Review of an antibody Fv against a Xanthomonadales polyhydroxyalkanoic acid system family protein

The starting design was an antibody Fv modelled across the strands and adjoining loops of a polyhydroxyalkanoic acid system family protein from a Xanthomonadales bacterium. Every structure and binding outcome here came from computation, not experiment.

Target sequence: MSSILIIHQHNCSKNEACQRAEHMLDDIANDYNLKIEHDGDGQIYFSGSGIQGEVEINHEEIHISASLGFLMLAFKPIISDKIKNKLEEIF

Starting design: VH: QVKLVESGGGVVQPGRSLRLSCEASGFTVSKYRMHWVRQAPGKGLEWVAVITGREGNTYYADSVKGRFTISRDNSKNTVFMQMDSLRAEDTAVYYCHRMIGSFGEAYDYWGQGTLVTVSS VL: DIQMTQSPSTLSASVGDRVTITCRASQSNYFNIAWYQQKAGKAPKLLIYKASLLASGVPSRFSGSGSETDFTLTISSLQPDDVATYYCQQSFIYQYTFGQGTKVEIK

Here is the predicted structure of the unmutated complex.
């Protein structure tokens, strides 16, 4: 079992950060066939394909945590790098 | 200003049904994950069910799958739990719970609880 | 469902003592442990979020730590107001399992 934790600063409003994060996650969900669930107050959840996790957005930061099943362990660096690069693109 | 009020508890015989309600004020229930958590007299907390915010998906503890159904009515800002085929071990105070998770500002809200007693 | 094994069941300590409560998850879980305090006759309240983050208004003598399967709640200097039962909870997406609880008493 392996985990990813990514913390990224942002300079936009919480509402704008949520919108950008939803767009990012929709793109990732299409690429990896993930289910996305949205709650208010900056909470987004994703699951499927041997990965599951949460996105939490506050006024200053975006926190992404994911748990990888054993079949996904070899892809951990790739997945982590893709998320970090996407966050830098959009924030 | 956030308030959760549970109702619908009572004394029922095994095999019967009850419907619990959790009326919320100060926020819109359809935006947040809403939970039912129960506590049998003198025992610990047991998570029972959740309904997700936007999508309204439902998930259950193994002990209640197939017997309990969480739902909501957004026009009444109310979460429900239909409890069928009740058993003595379902005797508990049932709480409605909402947790807000945000770095530096995490907190939660609980209702007062409603007592369900299943006995013959 | 994930199982959460909490220990000890009961803990008796003096005012000012450092108190440690442990919680073990049956599966690896990196960030999704919450800790709750429940005083007699009251609803629980959140103390710790994501293993180590203090909830709003919680005194700084409370702290949480741990990773993967092993987590701890620490009260650095036990106060009379801390007499309560403490629960850990795995809260990861679709699984919100509580531990059995630890009752903390003052000698």
């Amino acid at each position: 079992m392996s985990s990813i934790l990514i913390i990224h600063q942002h300079n936009c409003s919480k509402n704008e950060a949520c919108q950008r994060a939803e767009h990012m996650l929709d793109d990732i969900a299409n690429d990896y066939n993930l289910k996305i669930e949205h709650d208010g107050d900056g909470q987004i959840y994703f699951s499927g394909s041997g990965i599951q996790g949460e996105v939490e957005i506050n006024h200053e930061e975006i926190h992404i945590s994911a748990s990888l099943g054993f079949l996904m362990l070899a892809f951990k660096p790739i997945i982590s790098d893709k998320i970090k690069n996407k966050l830098e693109e959009i924030f | 200003q956030v308030k959760l009020v549970e109702s619908g508890g009572g004394v029922v015989q095994p095999g019967r049904s009850l419907r619990l309600s959790c009326e919320a004020s100060g926020f819109t229930v359809s935006k947040y994950r809403m939970h039912w958590v129960r506590q049998a007299p003198g025992k610990g907390l047991e998570w029972v069910a959740v309904i997700t915010g936007r999508e309204g998906n439902t998930y259950y503890a193994d002990s209640v799958k197939g017997r309990f159904t969480i739902s909501r009515d957004n026009s009444k800002n109310t979460v429900f739990m239909q409890m069928d085929s009740l058993r003595a071990e379902d005797t508990a105070v049932y709480y409605c719970h909402r947790m807000i998770g945000s770095f530096g500002e995490a907190y939660d809200y609980w209702g007062q609880g409603t007592l369900v007693t299943v006995s013959s | 469902d994930i199982q959460m094994t909490q220990s000890p069941s009961t803990l008796s300590a003096s005012v000012g003592d450092r108190v440690t409560i442990t919680c073990r998850a049956s599966q690896s879980n990196y960030f999704n442990i919450a800790w709750y305090q429940q005083k007699a006759g009251k609803a629980p309240k959140l103390l710790i979020y994501k293993a180590s983050l203090l909830a709003s208004g919680v005194p700084s003598r409370f702290s949480g730590s741990g990773s993967e399967t092993d987590f701890t709640l620490t009260i650095s200097s036990l106060q009379p107001d801390d007499v309560a039962t403490y629960y850990c909870q795995q809260s990861f997406i679709y699984q919100y399992t509580f531990g059995q609880g630890t009752k903390v008493e003052i000698k």

Binder residues carry H: (heavy) or L: (light), and unprefixed residues belong to the target. Numbering is sequential along each chain.

The heavy chain faced an acidic patch, with H:Arg33 salt-bridged to Glu37 and Asp39, and H:Arg54 to Glu22. CDR-H3 reached Gln43, Glu56 and Asn58, while L:Lys50 paired with Glu54 and Glu56. Each design was made from the baseline, the best design up to that point.

1. L:Asn32 to Leu and L:Ile93 to Thr replaced a residue that grazed Glu54 and one that packed against Gln52 and Gly53. Against the baseline, the predicted advantage lay heavily with the baseline. No reliable pose emerged, so contacts could not explain the loss.

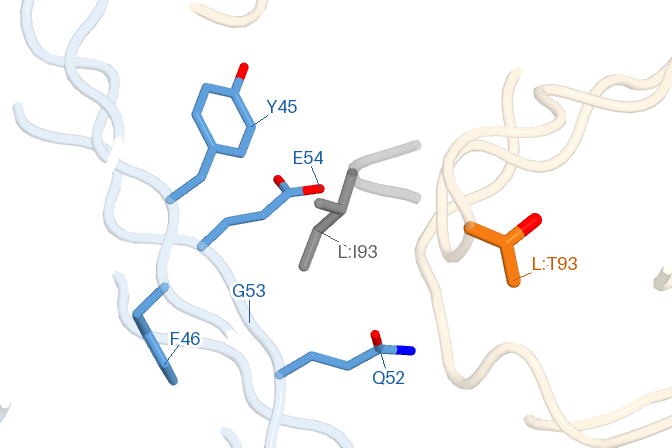
L:Ile93 to Thr overlaid on the earlier pose near Gln52 and Gly53, with the old side chain gray, the new one orange and target residues blue. In every panel, a dashed line is a polar contact in that particular model; the text counts only contacts that most of the models share.

2. H:Arg33 to Lys changed the partner of Glu37 and Asp39, and H:Phe103 to Leu changed a ring resting on Glu56 and His63. With both in place, predicted binding was much weaker than the baseline's. The leucine kept similar packing, but the lysine formed neither salt bridge, suggesting that positive charge alone could not reproduce arginine's contacts.

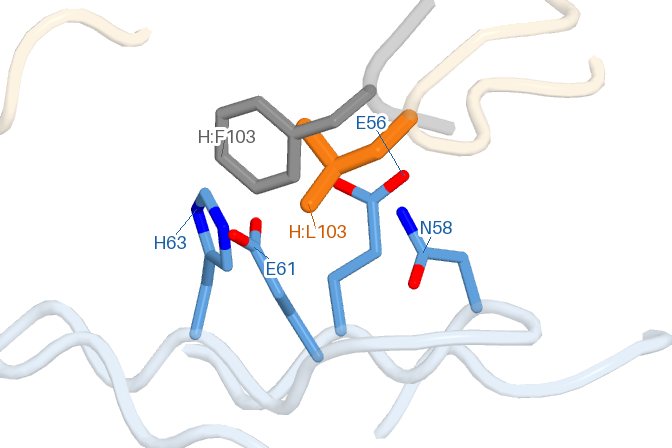
H:Phe103 to Leu beside Glu56, Asn58 and His63.

3. H:Arg33 to Ser shortened the same salt-bridging residue, and H:Ile100 to Ala trimmed one lying against Asp41. The computed outcome was negative for binding. The serine hydrogen-bonded to Asp39 but missed Tyr45, and the alanine only brushed Gln43, so lost packing and salt bridges probably contributed.

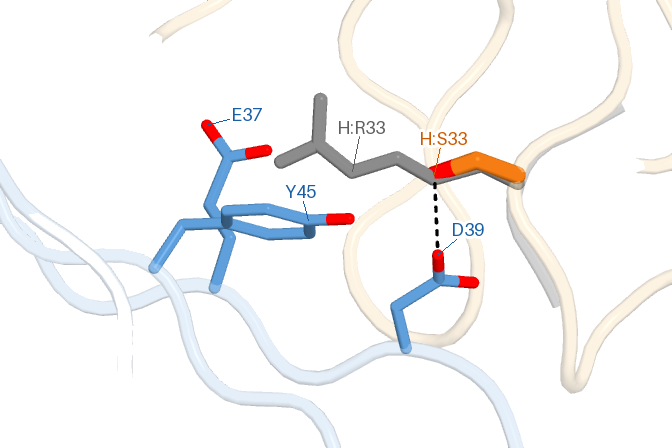
H:Arg33 to Ser with Glu37, Asp39 and Tyr45.

4. H:Ser102 to Glu, L:Asn32 to Arg and L:Ile93 to Thr altered, respectively, a residue backbone-bonded to Glu56, one grazing Glu54 and one against Gln52 and Gly53. All told, this design was predicted to bind far more weakly. It could not be placed with confidence; an added acid near Glu56 was one possible cause.

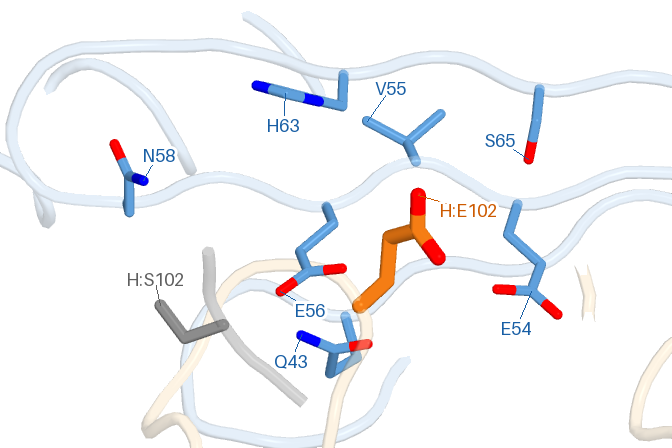
H:Ser102 to Glu overlaid on the earlier pose near Gln43, Glu54 and Glu56.

5. H:Ser102 to Gln revisited the residue bonded to Glu56, and L:Phe92 to Gln removed a ring from Gln52, Gly53 and Ser67. Against the baseline, the prediction was a tie, and neither mutation was kept. Both glutamines made only marginal contact, perhaps offset by L:Tyr30 reaching Ser67 and L:Asn32 hydrogen-bonding to Glu54.

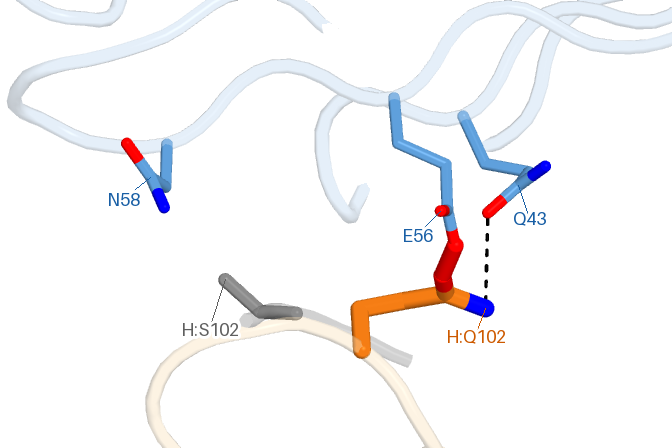
H:Ser102 to Gln with Gln43, Glu56 and Asn58.

6. H:Gly53 to Leu, H:Ile100 to Tyr and L:Phe31 to Leu changed residues that contacted Asp39, Asp41 and Leu5, respectively. With these in place, modelled binding was far weaker than the baseline's. There was no dependable pose, though the glycine's backbone bond to Asp39 suggested little room for a side chain.

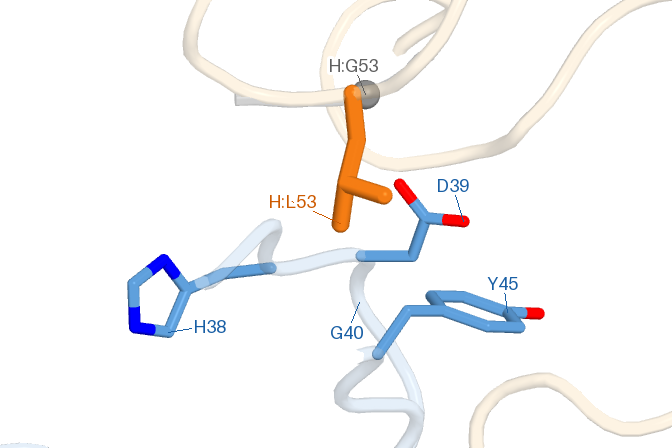
H:Gly53 to Leu overlaid on the earlier pose near His38, Asp39 and Gly40.

7. H:Gly53 to Lys changed that glycine again, and H:Tyr59 to Glu replaced a hydrogen-bond partner of Lys35 and Glu37. The computed outcome was strongly negative for binding. The pose was again uncertain, leaving crowding at H:53 and repulsion from Glu37 as conjectures.

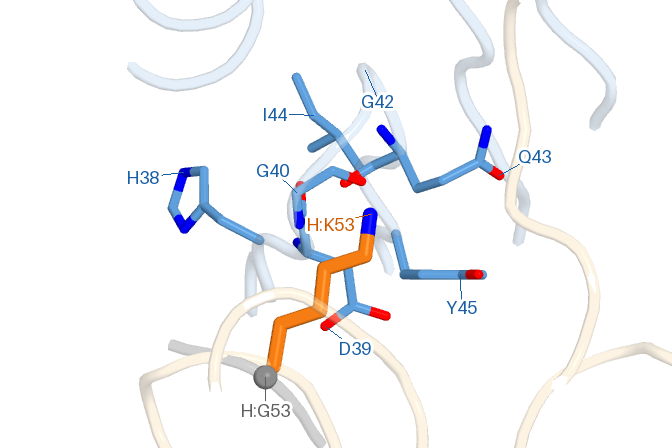
H:Gly53 to Lys overlaid on the earlier pose near His38, Asp39 and Tyr45.

8. H:Arg33 to Phe, H:Phe103 to Asp and L:Tyr30 to Ile replaced the arginine bridging Glu37 and Asp39, the ring on Glu56 and His63, and the ring on Ser3 and Leu5. All told, this design was predicted to bind more strongly, and it became the baseline. H:Phe33 lay across Glu37, His38, Asp39 and Tyr45, H:Asp103 bonded to the backbone of Asp41 despite their like charges, and L:Ile30 retained Ser3. H:Lys31 gained a salt bridge to Asp41, and H:Thr52 a hydrogen bond to Glu37. Broader packing and these new bonds plausibly outweighed the lost salt bridges, although no mutation could be credited alone.

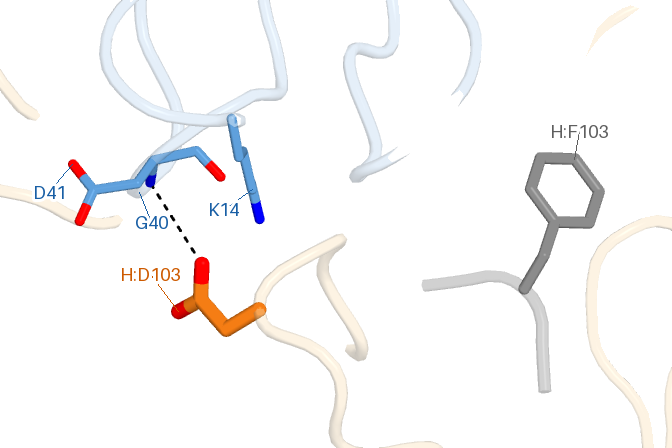
H:Phe103 to Asp near Lys14, Gly40 and Asp41, with the old binder overlaid on the new pose.

9. H:Phe33 to Ile removed the new ring, and H:Ser102 to Gly changed a residue now contacting Lys14, Asp41, Gly42 and Glu56. In the predicted comparison, the advantage went to the baseline. The isoleucine held Asp39 and Tyr45 but not Glu37 or His38, and the glycine made only faint contacts. A branched side chain may have covered this strand less well than a flat ring.

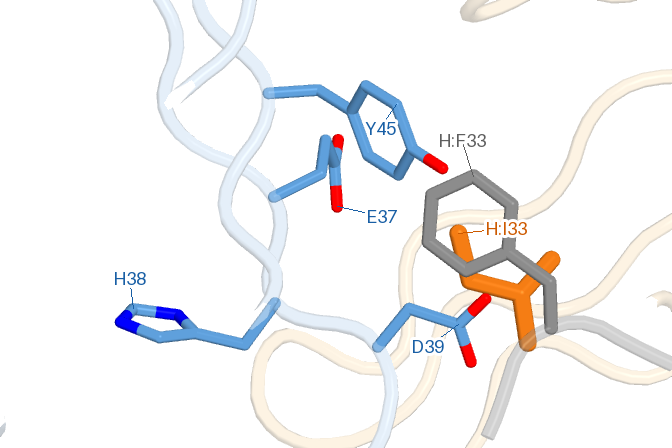
H:Phe33 to Ile with Glu37, His38, Asp39 and Tyr45.

10. H:Thr52 to Ser, H:Asn57 to Leu and L:Tyr94 to Thr each replaced a residue that packed against Glu37 and hydrogen-bonded to it. With these in place, expected binding was much weaker than the baseline's. None of the replacements kept its bond, although the leucine rested on Lys35 and Glu37. The carboxylate was probably left covered but short of donors.

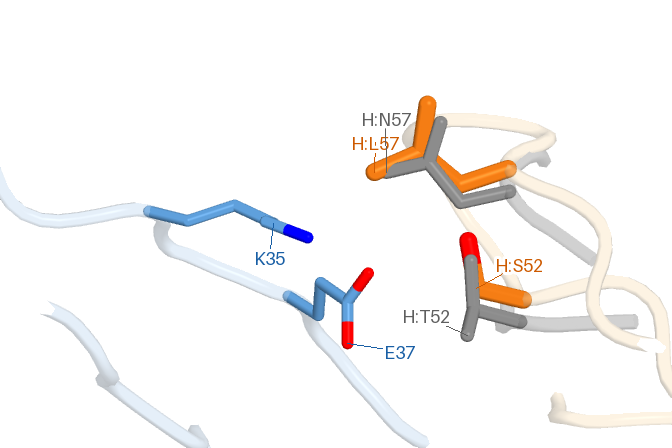
H:Asn57 to Leu and H:Thr52 to Ser beside Lys35 and Glu37.

11. H:Glu55 to Met removed an acid that sat close to Glu37 and hydrogen-bonded to His38, while H:Asn57 to Lys replaced a donor to Glu37. The computed outcome was sharply negative for binding. The lysine salt-bridged to Glu37 but approached Lys35, and the methionine lost the His38 bonds. H:Tyr59 also lost its hydrogen bonds, and these costs apparently exceeded the benefit of matching Glu37's charge.

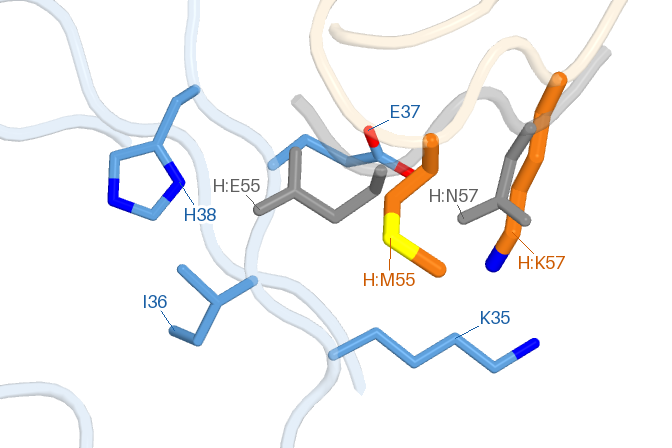
H:Glu55 to Met and H:Asn57 to Lys with Lys35, Glu37 and His38.

12. H:Phe33 to Arg reverted the ring over Glu37 and Tyr45, and H:Asp103 to Gly removed the side chain bonded to the Asp41 backbone. All told, this design was predicted to bind far more weakly. The arginine regained its salt bridges, but H:Lys31 lost its bridge to Asp41, H:Thr52 let go of Glu37, and the glycine scarcely met the target. The phenylalanine and aspartate seemed to support a wider network together.

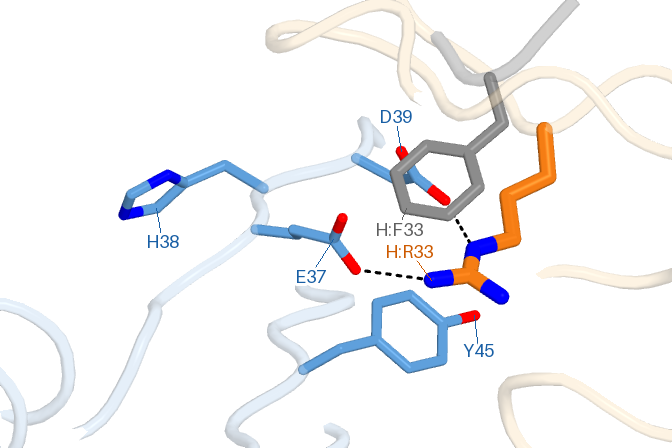
H:Phe33 to Arg with Glu37, Asp39 and Tyr45.

13. H:Ile100 to Asn and H:Gly101 to Ile changed CDR-H3 residues that by now had no consistent target contact. Against the baseline, the predicted advantage went to the new design, and both mutations were carried forward. The asparagine only skimmed Asp39, and the isoleucine Gln43 and Glu56. The gain was probably indirect, since H:Gly104 acquired a backbone hydrogen bond to Glu56 and L:Lys50 recovered its salt bridge to Glu54.

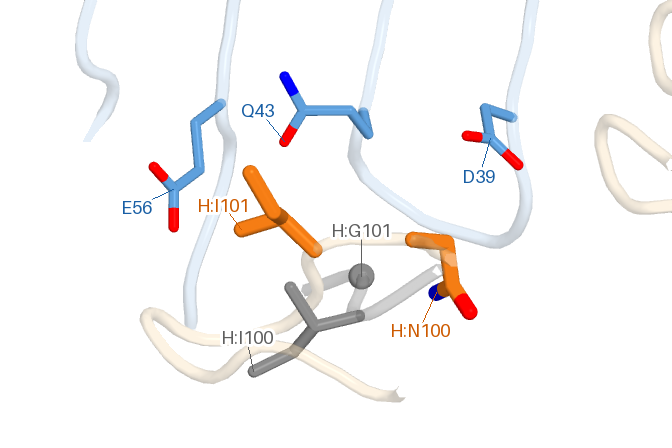
H:Gly101 to Ile and H:Ile100 to Asn near Asp39, Gln43 and Glu56.

14. H:Tyr59 to His replaced the partner of Lys35 and Glu37, and L:Asn32 to Leu changed the residue grazing Glu54. With both in place, predicted binding was stronger, making this the baseline. The histidine had no lasting contact, the leucine brushed Tyr45, and L:Ile93 gained packing on Glu37. These contacts did not clearly explain the improvement, but L:Leu32, also present in design 1, was evidently acceptable in this setting.

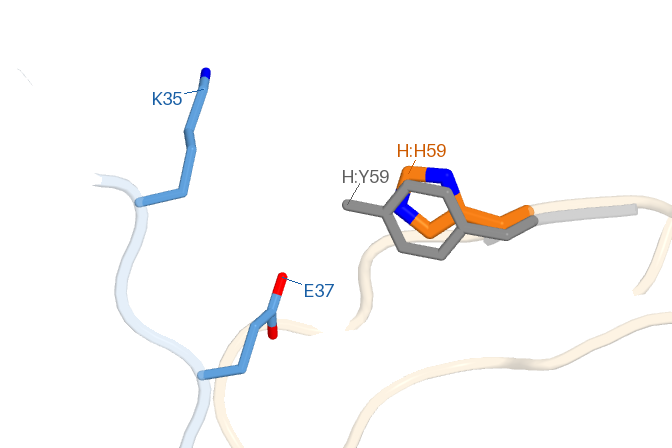
H:Tyr59 to His near Lys35 and Glu37.

15. H:Phe33 to Asn removed the ring from Glu37, Asp39 and Tyr45, and L:Leu32 to Val shortened a residue just touching Tyr45. The computed outcome was strongly negative for binding. The valine still grazed Tyr45, but the asparagine kept only Asp39, and H:Thr52 and H:Arg54 lost hydrogen bonds. Losing the ring was the likelier cause.

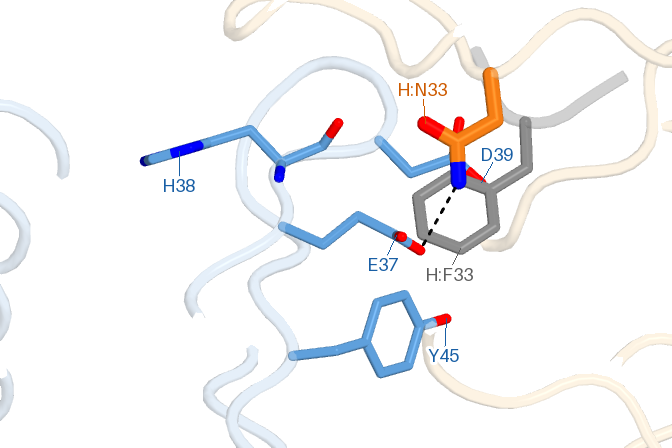
H:Phe33 to Asn with Glu37, Asp39 and Tyr45.

16. H:Asp103 to Leu replaced an acid now salt-bridged to Lys14, and L:Phe92 to Ile replaced a ring against Tyr45, Gln52 and Gly53. All told, this design was expected to bind much more weakly. The leucine met Asn58 and His59, while the isoleucine hardly reached Gln52. Both the missing charge pair and the lost aromatic packing could have mattered.

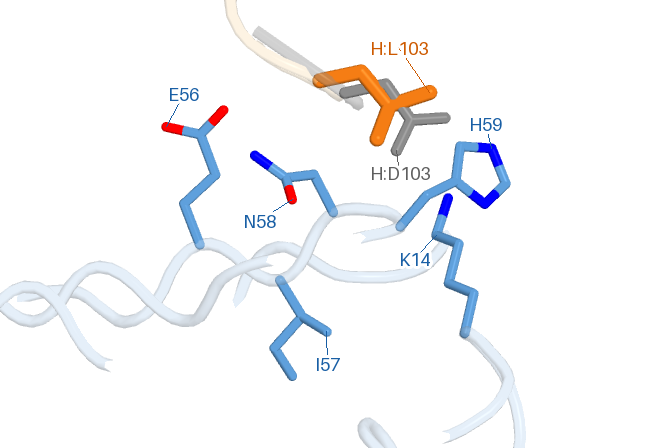
H:Asp103 to Leu with Lys14, Asn58 and His59.

17. H:Asn57 to Ser shortened a donor to Glu37, and L:Leu32 to Tyr enlarged the residue beside Tyr45. Against the baseline, predicted binding was a tie, and the baseline stood. The serine preserved the Glu37 bond, which may explain its tolerance, while the tyrosine engaged Glu54 as L:Phe31 lost its packing there.

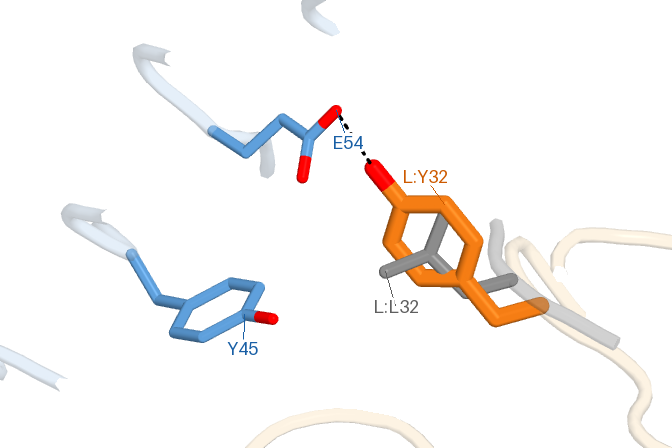
L:Leu32 to Tyr near Tyr45 and Glu54.

18. H:Thr52 to Leu removed a hydroxyl bonded to Glu37, and H:Asp103 to His replaced the partner of Lys14. With both in place, computed binding was far weaker than the baseline's. The leucine rested on Glu37 and the histidine on Lys14 and His59, while bonds to the His38 backbone disappeared. Packing apparently could not substitute for the polar contacts.

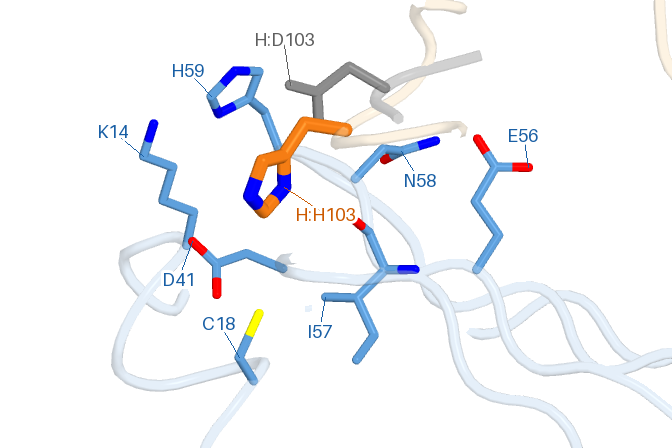
H:Asp103 to His with Lys14, Asp41 and His59.

Design 14 was the best overall, with a confidently modelled interface and far better predicted binding than the start. It carried H:Arg33 to Phe, H:Tyr59 to His, H:Ile100 to Asn, H:Gly101 to Ile, H:Phe103 to Asp, L:Tyr30 to Ile and L:Asn32 to Leu.

Final design: VH: QVKLVESGGGVVQPGRSLRLSCEASGFTVSKYFMHWVRQAPGKGLEWVAVITGREGNTHYADSVKGRFTISRDNSKNTVFMQMDSLRAEDTAVYYCHRMNISDGEAYDYWGQGTLVTVSS VL: DIQMTQSPSTLSASVGDRVTITCRASQSNIFLIAWYQQKAGKAPKLLIYKASLLASGVPSRFSGSGSETDFTLTISSLQPDDVATYYCQQSFIYQYTFGQGTKVEIK

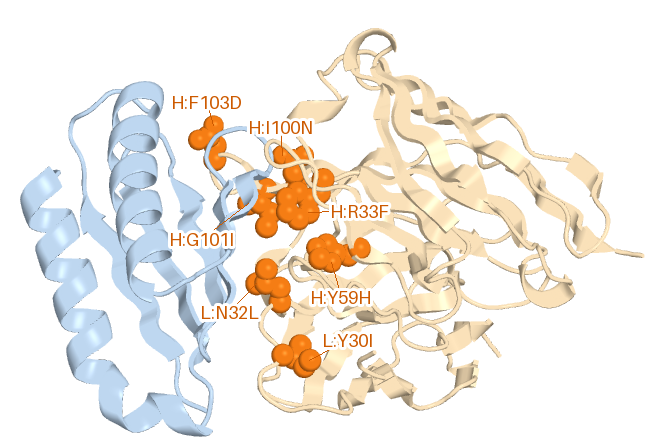
The final complex, with the target pale blue, the binder pale orange and side chains that differ from the start as orange spheres.

Because mutations always came in groups, the preferences at single positions remained inferences. Although the target surface was acidic, the predictions favored phenylalanine at H:33, lying over Glu37, Asp39 and Tyr45, with Glu37 served by neutral donors: H:Thr52, L:Tyr94 and asparagine or serine at H:57. They also favored keeping H:Arg54 and H:Glu55 bonded to His38, and an aspartate at H:103 facing Lys14.

Around that core, the preferred model paired H:Lys31 with Asp41, H:Arg54 with Glu22, and L:Lys50 with Glu54 and Glu56, while L:Phe31, L:Phe92 and L:Ile93 supplied hydrophobic packing on the strands. The predictions disfavored designs that put bulk at H:53 or threonine at L:93, stripped Glu37 of its close donors, or gave up the H:33 ring or the H:103 acid once they were in place.